# Designing a minibinder against a Proteus mirabilis SPOR domain-containing protein

The target is a SPOR domain-containing protein from Proteus mirabilis, or possibly one domain of it.

Target sequence: PQPVSSSIAIAQGYYVQVGALSNQTNAQTWLTELTNALNTQGVINTTDGLHKVQLGPYSSKAQAETIKSALKQSKNIDGFIVSQ

Starting minibinder: MSIEDLFKDDDFAEKLKELAMELLDDDDESHFTVERQDNPYDVGLAIEFKDDDYFYFAFDKFDDKLFVESMNDYKASEDDLRLFRELFEEAAQ

All structures and outcomes here are computed predictions, untested by experiment.

## The binder's sheet and its edge

The first candidate, F67M, is predicted to be neutral. The binder's Phe67, on strand 4, rests against target Ala20 and Leu50, whereas methionine reaches only Leu50. A flexible hydrophobic side chain apparently serves about as well as the ring. The starting design remains the incumbent, the best design so far and the basis for the next candidate.

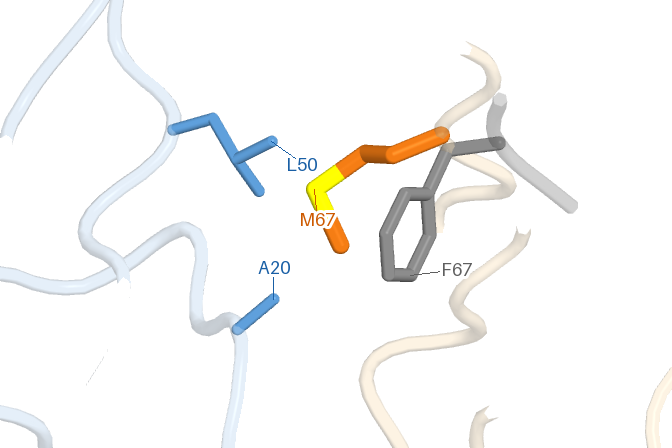
F67M beside target Ala20 and Leu50, with the old side chain in gray, the new one in orange and target residues in blue. Here and below, any dashes link polar atoms that lie close in one sampled model; a bond that most other predictions lack is treated as absent in the text.

With Y41F+D60S+K75R, the modelled interaction gets weaker. In a binder loop, Phe41 keeps the tyrosine's contacts with target Leu21 and Trp30 and trades Asn26 for Val18 and Gly19. Ser60, on binder strand 3, loses the hydrogen bond to target Ser22, and the binder's loop residue Arg75 does not reproduce the lysine's salt bridge to target Asp48. The lost polar contacts are a plausible cause, though no mutation is isolated.

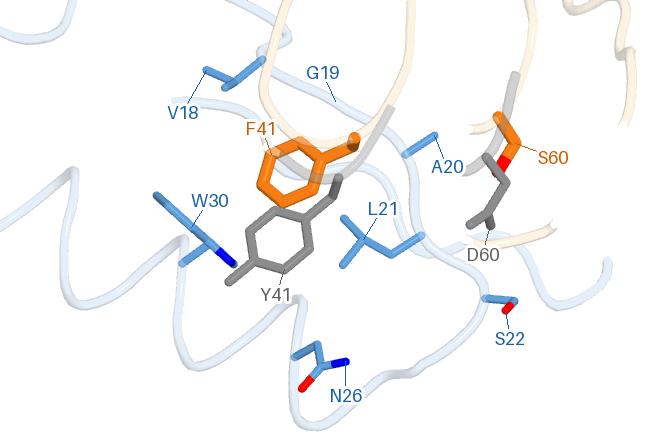
Y41F and D60S with target Val18 to Ser22, Asn26 and Trp30.

D38Y underperforms in silico. On binder strand 1, the aspartate only grazes target Asp78, and the tyrosine only grazes Ile77. Elsewhere two hydrogen bonds to the target backbone appear, but binder Phe67 loses target Ala20 and binder Glu69 loses its packing against target Leu50 and Lys52. The contacts at position 38 itself do not explain the result.

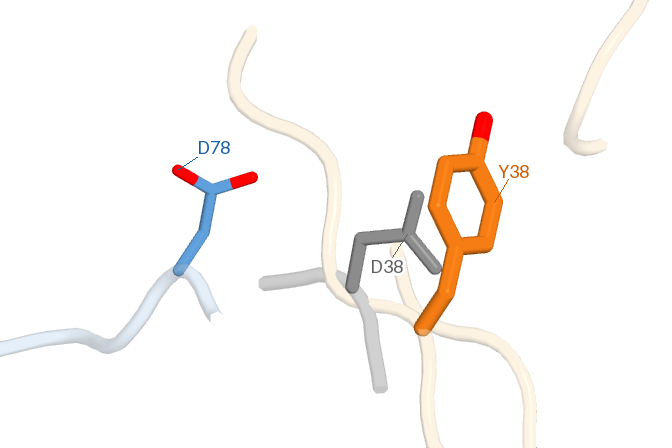
D38Y near target Asp78.

D38Y+Y54F leaves predicted affinity about where it was, so the incumbent stands. Binder Tyr38 again makes little contact. Phe54, on binder strand 3, keeps target Val82 but loses Phe80 and, lacking a hydroxyl, the hydrogen bond to Gln17. Binder Tyr56 and Gln37 now bond to that glutamine, which may help offset the cost of D38Y.

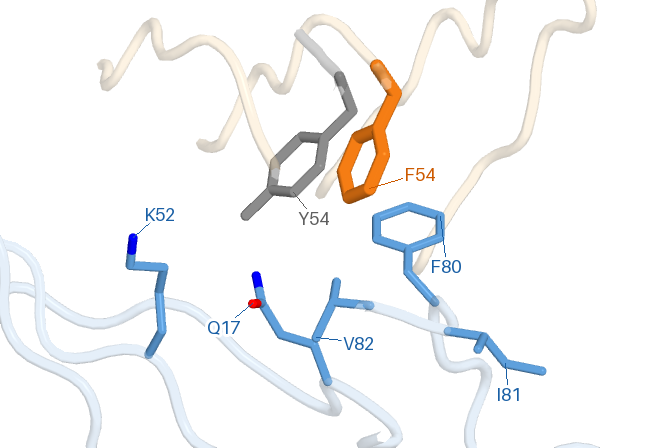
Y54F among target Gln17, Lys52, Phe80, Ile81 and Val82.

Q37E+D42S is expected to enhance affinity. On binder strand 1, Gln37 lies against target Gly79 and Phe80; glutamate keeps Phe80, meets Gly19 and hydrogen-bonds to Gln17. On binder strand 2, Ser42 preserves the aspartate's bond to the backbone of target Ala20. Binder Tyr56 also gains target Gln17 and Leu50, although binder Glu35 loses its salt bridge to target Lys68. In effect a carboxylate moves to a site where it seems to be better used. Both mutations pass into the new incumbent.

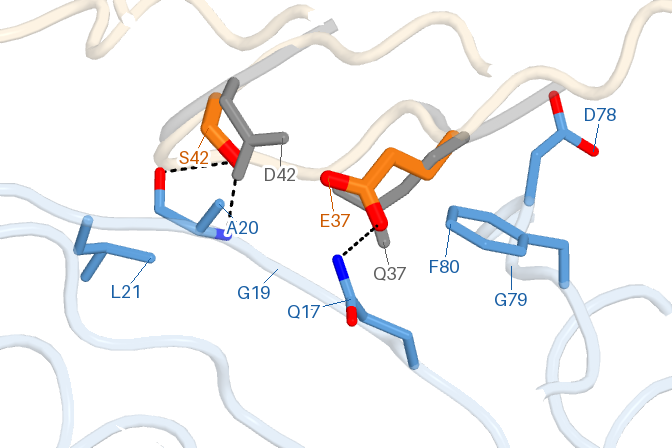
Q37E and D42S with target Gln17, Gly19, Ala20, Gly79 and Phe80.

## Around target Ser22, Leu50 and Lys52

D63E makes no appreciable difference in silico and is not kept. The binder's loop residue Asp63 hydrogen-bonds to target Ser22, while the longer glutamate only brushes Ser22 and Asn23. That bond may be dispensable, or a new one from binder Glu37 to the backbone of target Gly19 may compensate.

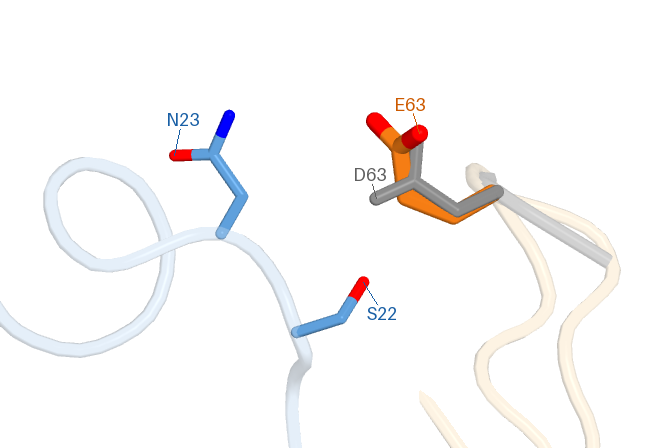
D63E beside target Ser22 and Asn23.

Y56K+E69Q is predicted to be strongly deleterious. The incumbent's Tyr56, on strand 3, bonds to target Gln17 and touches Ala20, Leu50 and Phe80. Its Glu69, on strand 4, bonds to target Thr47 and forms a salt bridge with Lys52. The candidate cannot be placed reliably on the target, so its contacts are unknown. Removing a ring and an acid while adding positive charge near target Lys52 is plausibly too disruptive.

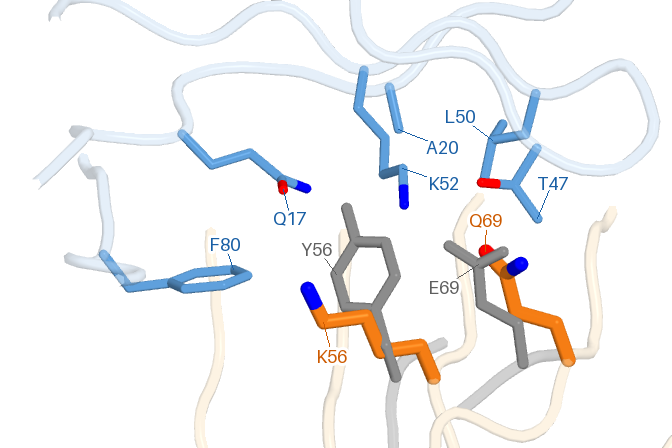
Y56K and E69Q with target Gln17, Ala20, Thr47, Leu50, Lys52 and Phe80.

E37N+F67N is expected to reduce affinity. Binder Asn37 retains target Phe80 but loses Gly19 and the bond to Gln17, probably for lack of reach. Binder Asn67 loses target Ser22 and sets a polar amide against the hydrophobic Leu50. Either mutation could contribute.

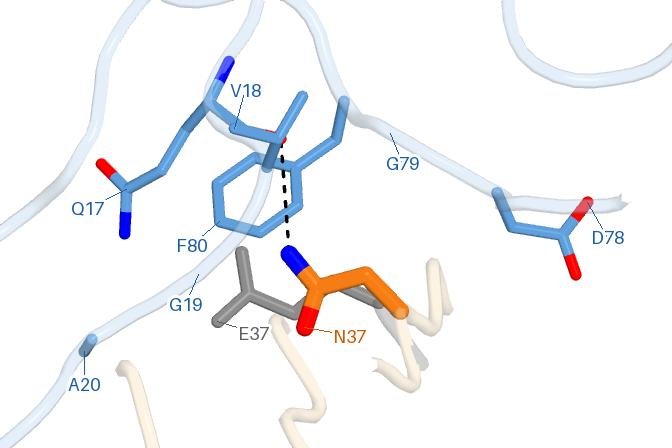
E37N with target Gln17 to Ala20 and Asp78 to Phe80.

Under Y41D+F67V+E69L, the modelled interaction gets much weaker, and no dependable binding geometry emerges. The binder gives up the Tyr41 ring against target Leu21, Asn26 and Trp30, the Phe67 ring against target Ser22 and Leu50, and the charge that pairs with target Lys52. Disturbing three separate patches probably leaves too little to position it.

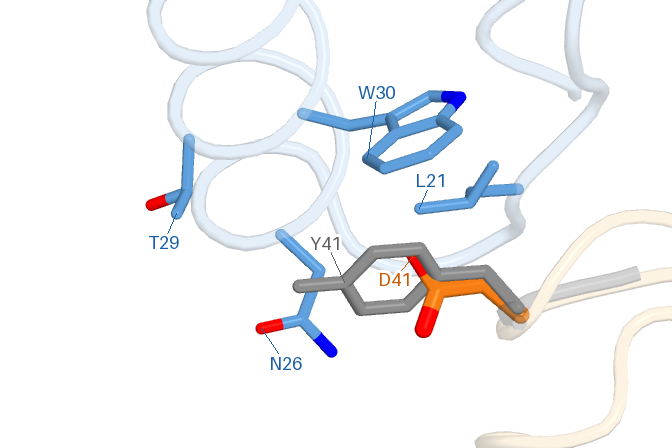
Y41D, laid onto the earlier design's pose, with target Leu21, Asn26, Thr29 and Trp30.

## The rim of the interface

F62L outperforms the incumbent in silico and is carried forward. In the binder loop between strands 3 and 4, Phe62 has no lasting contact with the target, whereas leucine settles against Asn26 on a target helix. Binder Tyr41 lets go of that residue, binder Asn39 gains target Ile77, and binder Asp60 moves its packing from target Ser22 to Leu21. The smaller, branched side chain seems to fit this rim more easily.

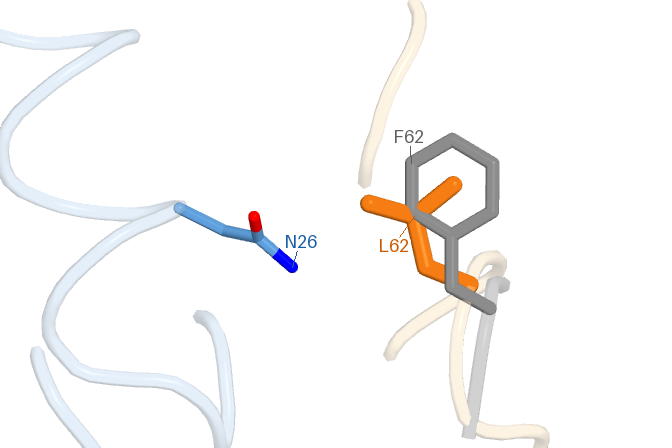
F62L beside target Asn26.

D11E+V68A+N72G is predicted to be beneficial, and all three mutations join the incumbent. Binder positions 11, in helix 2, and 68, on strand 4, make no persistent target contact before or after. Glycine at the binder's loop position 72 actually gives up a hydrogen bond to the backbone of target Ser83. The contacts do not account for the gain; an effect on the binder's own fold is possible.

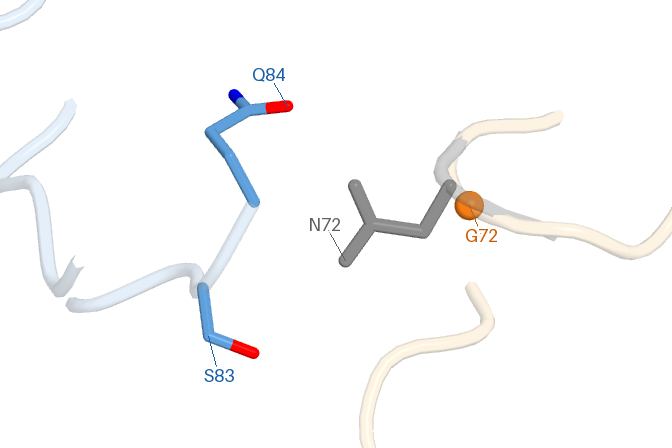
N72G near target Ser83 and Gln84.

## The target's strands around Gln17 and Phe80

E37D+L62P+M71F is expected to hurt. The incumbent's Glu37 now bonds to both target Gln17 and the Ala20 backbone. Aspartate has the same charge but makes neither bond, lying against target Val18 and Phe80. Binder Pro62 nearly loses target Asn26, while Phe71, on binder strand 4, turns the methionine's glancing contacts into packing against target Phe80 and Val82. The added packing apparently cannot cover the losses.

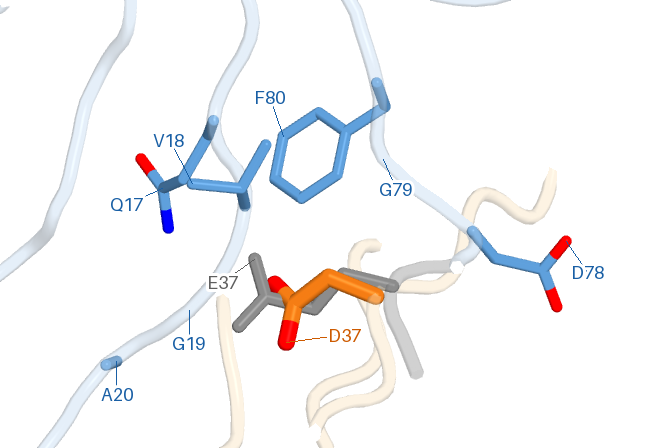
E37D with target Gln17 to Ala20 and Asp78 to Phe80.

With E37N alone, the modelled interaction weakens. Like aspartate, the binder's asparagine touches target Val18 and Phe80 and forms neither of the glutamate's hydrogen bonds. Binder Pro40 and Leu62 also part from target Trp30 and Asn26, respectively. This single mutation supports the inference that side-chain length matters at position 37.

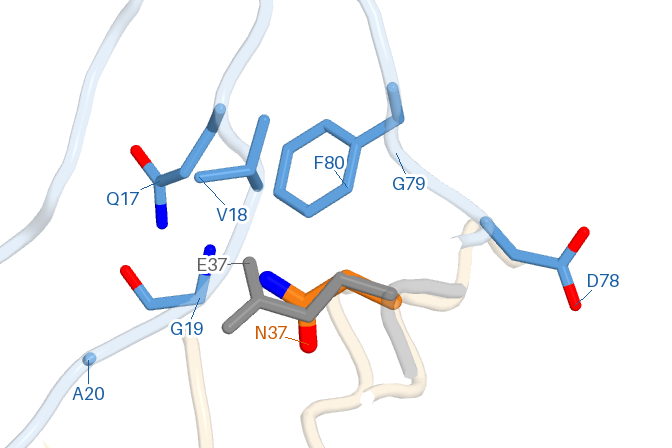
E37N among target Gln17, Val18, Gly19, Ala20 and Phe80.

E35K+Y56A+D60E underperforms by a wide margin in silico. Lys35, on binder strand 1, keeps target Phe80 and adds a bond to the Ile81 backbone, and binder Glu60 preserves the aspartate's bonds to target Ser22. Binder Ala56, however, loses everything the tyrosine reaches on the target: Gln17, Ala20, Leu50, Lys52 and Phe80. Binder Glu37 also loses its bond to target Gln17. The missing ring is the likeliest cause, although Y56A is not tested alone.

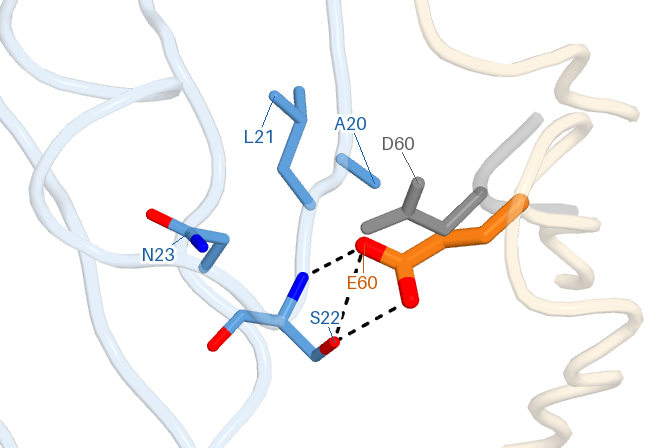
D60E beside target Ala20, Leu21, Ser22 and Asn23.

For Y41W+Y56T+D60K, the prediction is a large loss of affinity, and the binder shifts on the target. Its Trp41 keeps target Trp30 but exchanges Leu21 for Ile77 and a bond to the Val18 backbone. Its Thr56 meets target Phe80, Ile81 and Val82 in place of the tyrosine's broad footprint, and its Lys60 leaves target Leu21 and Ser22 for Ala20 and Leu50. Each new residue finds partners, yet the displaced arrangement appears a poor substitute for one anchored at target Gln17 and Ser22.

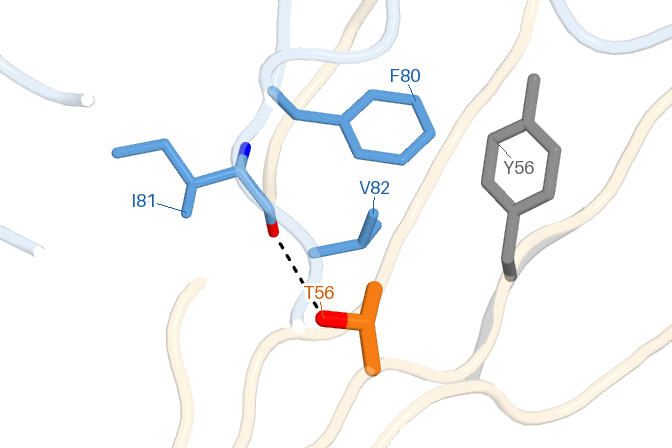
Y56T, with the old binder laid onto the new pose, beside target Phe80, Ile81 and Val82.

D38H+A58Y+F67I is expected to hurt considerably. The incumbent's Asp38 pairs backbone to backbone with target Asp78, bringing two negative charges together. Histidine removes that repulsion and bonds to target Asp78 and the Asn76 backbone. On binder strand 3, Tyr58 presses against target Ala20, Leu21 and Leu50, where alanine makes scant contact, while binder Ile67 hardly reaches Leu50. Binder Glu37 loses its bond to target Gln17, and binder Tyr56 loses target Leu50. The bulk at position 58 may crowd out these contacts, but the three effects cannot be separated.

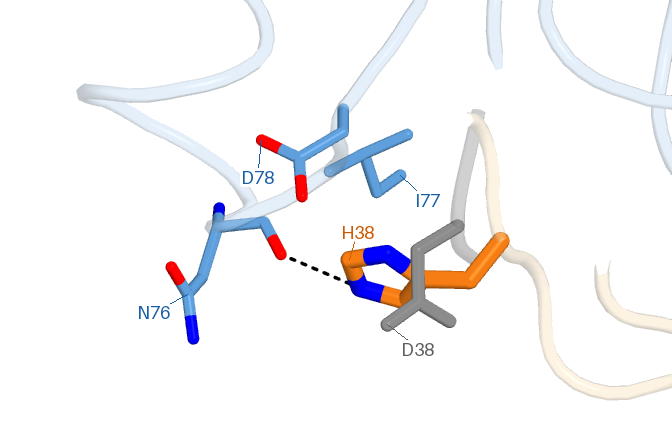
D38H with target Asn76, Ile77 and Asp78.

E37R+P40Y+S42E makes the modelled interaction far weaker. Binder Arg37 bonds to the target backbone at Val18 and Asp78, replacing the bonds to Gln17 and Ala20, and binder Asp38 loses its backbone pairing. In the binder loop, Tyr40 lacks the proline's contact with target Trp30, while binder Glu42 keeps the serine's bond to target Ala20. Three larger side chains, one with reversed charge, may be more than this edge can accommodate.

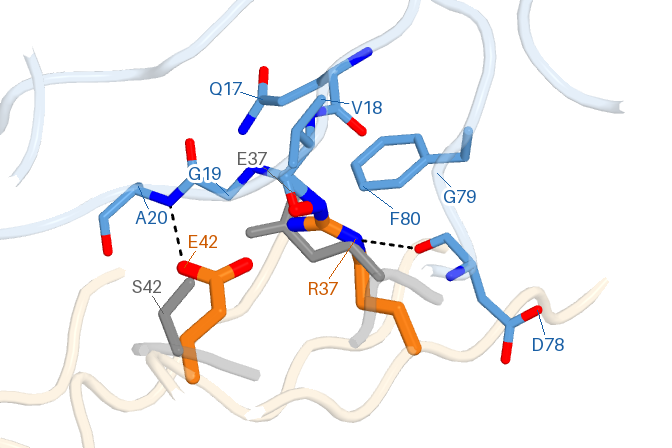
E37R and S42E with target Gln17 to Ala20 and Asp78 to Phe80.

E37Q, which restores the starting residue, is predicted to be deleterious. The binder's glutamine bonds to the target backbone at Gln17, Val18 and Asp78, but not to the Gln17 side chain or to Ala20. Binder Asp38 loses its backbone-to-backbone bond, and binder Pro40 leaves target Trp30. Since glutamine matches glutamate in length, reach alone seems insufficient: a carboxylate, with two accepting oxygens, probably suits the donors here better than an amide.

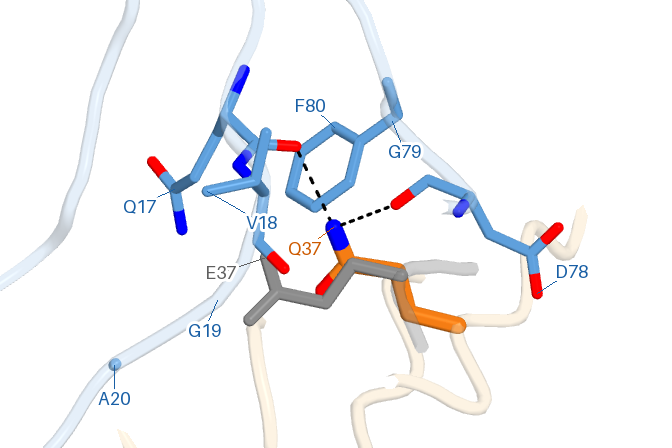
E37Q among target Gln17, Val18, Ala20, Asp78 and Phe80.

E37Y+A58D+E69D is expected to reduce affinity sharply. Binder Tyr37 covers target Val18, Gly19, Asp78 and Phe80 without the glutamate's hydrogen bonds. Binder Asp58 gains a bond to the backbone of target Ala20, and binder Asp69 keeps the salt bridge to target Lys52 but not the packing. Binder Glu35 loses target Phe80, and binder Asp38 its backbone pairing, which suggests that strand 1 is unsettled.

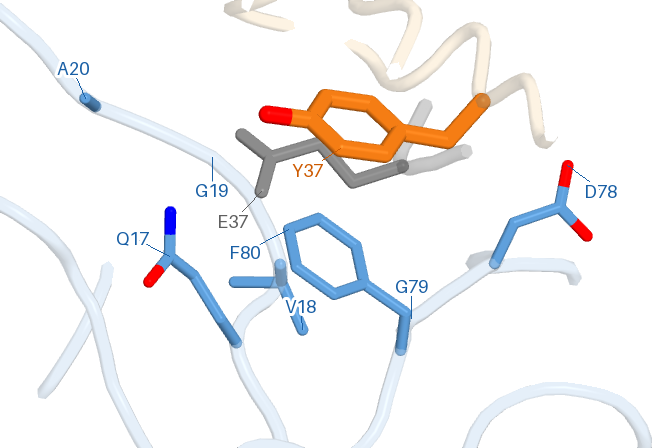
E37Y with target Gln17 to Ala20 and Asp78 to Phe80.

## The interface as a whole

The best design carries D11E+Q37E+D42S+F62L+V68A+N72G. It far outperforms the starting design in silico, and its interface is predicted with confidence.

Final sequence: MSIEDLFKDDEFAEKLKELAMELLDDDDESHFTVEREDNPYSVGLAIEFKDDDYFYFAFDKLDDKLFAESMGDYKASEDDLRLFRELFEEAAQ

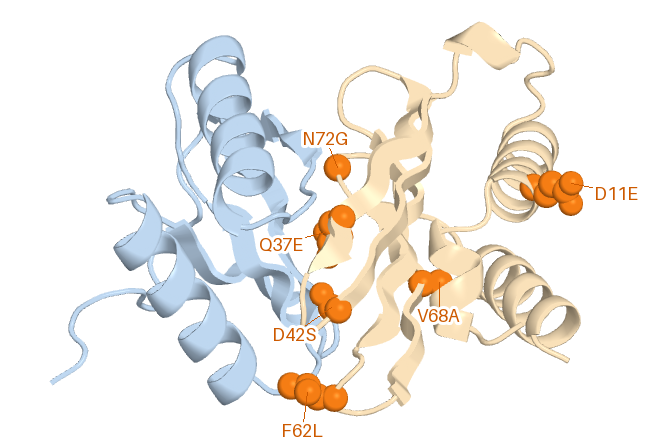
The final complex, with the target in pale blue, the binder in pale orange and side chains that differ from the start as orange spheres.

The predictions favor a binder whose first strand pairs with the target backbone at Asp78 and presents glutamate at position 37, bonding to target Gln17 and Ala20 while lying against Phe80. This is the best-supported preference, since asparagine and glutamine each underperform as single mutations. Serine at binder position 42 is enough to hold a further bond to target Ala20.

Across the binder's sheet, the favored arrangement has Tyr56 spanning the target from Leu50 to Phe80, a small residue at 58, Asp60 bonding to target Ser22, and Glu69 paired with target Lys52. These assignments rest on combined mutations and are less certain. Binder position 67 accepts phenylalanine or methionine against target Leu50. At the rim, the predictions prefer leucine to phenylalanine at binder position 62, beside target Asn26, and retain binder Pro40 and Tyr41 against target Trp30.

The changes to avoid, by these predictions, are shortening, neutralizing or enlarging the binder's Glu37, removing its Tyr56 ring, and adding contacts at the expense of its bonds to target Gln17 or its backbone pairing with target Asp78.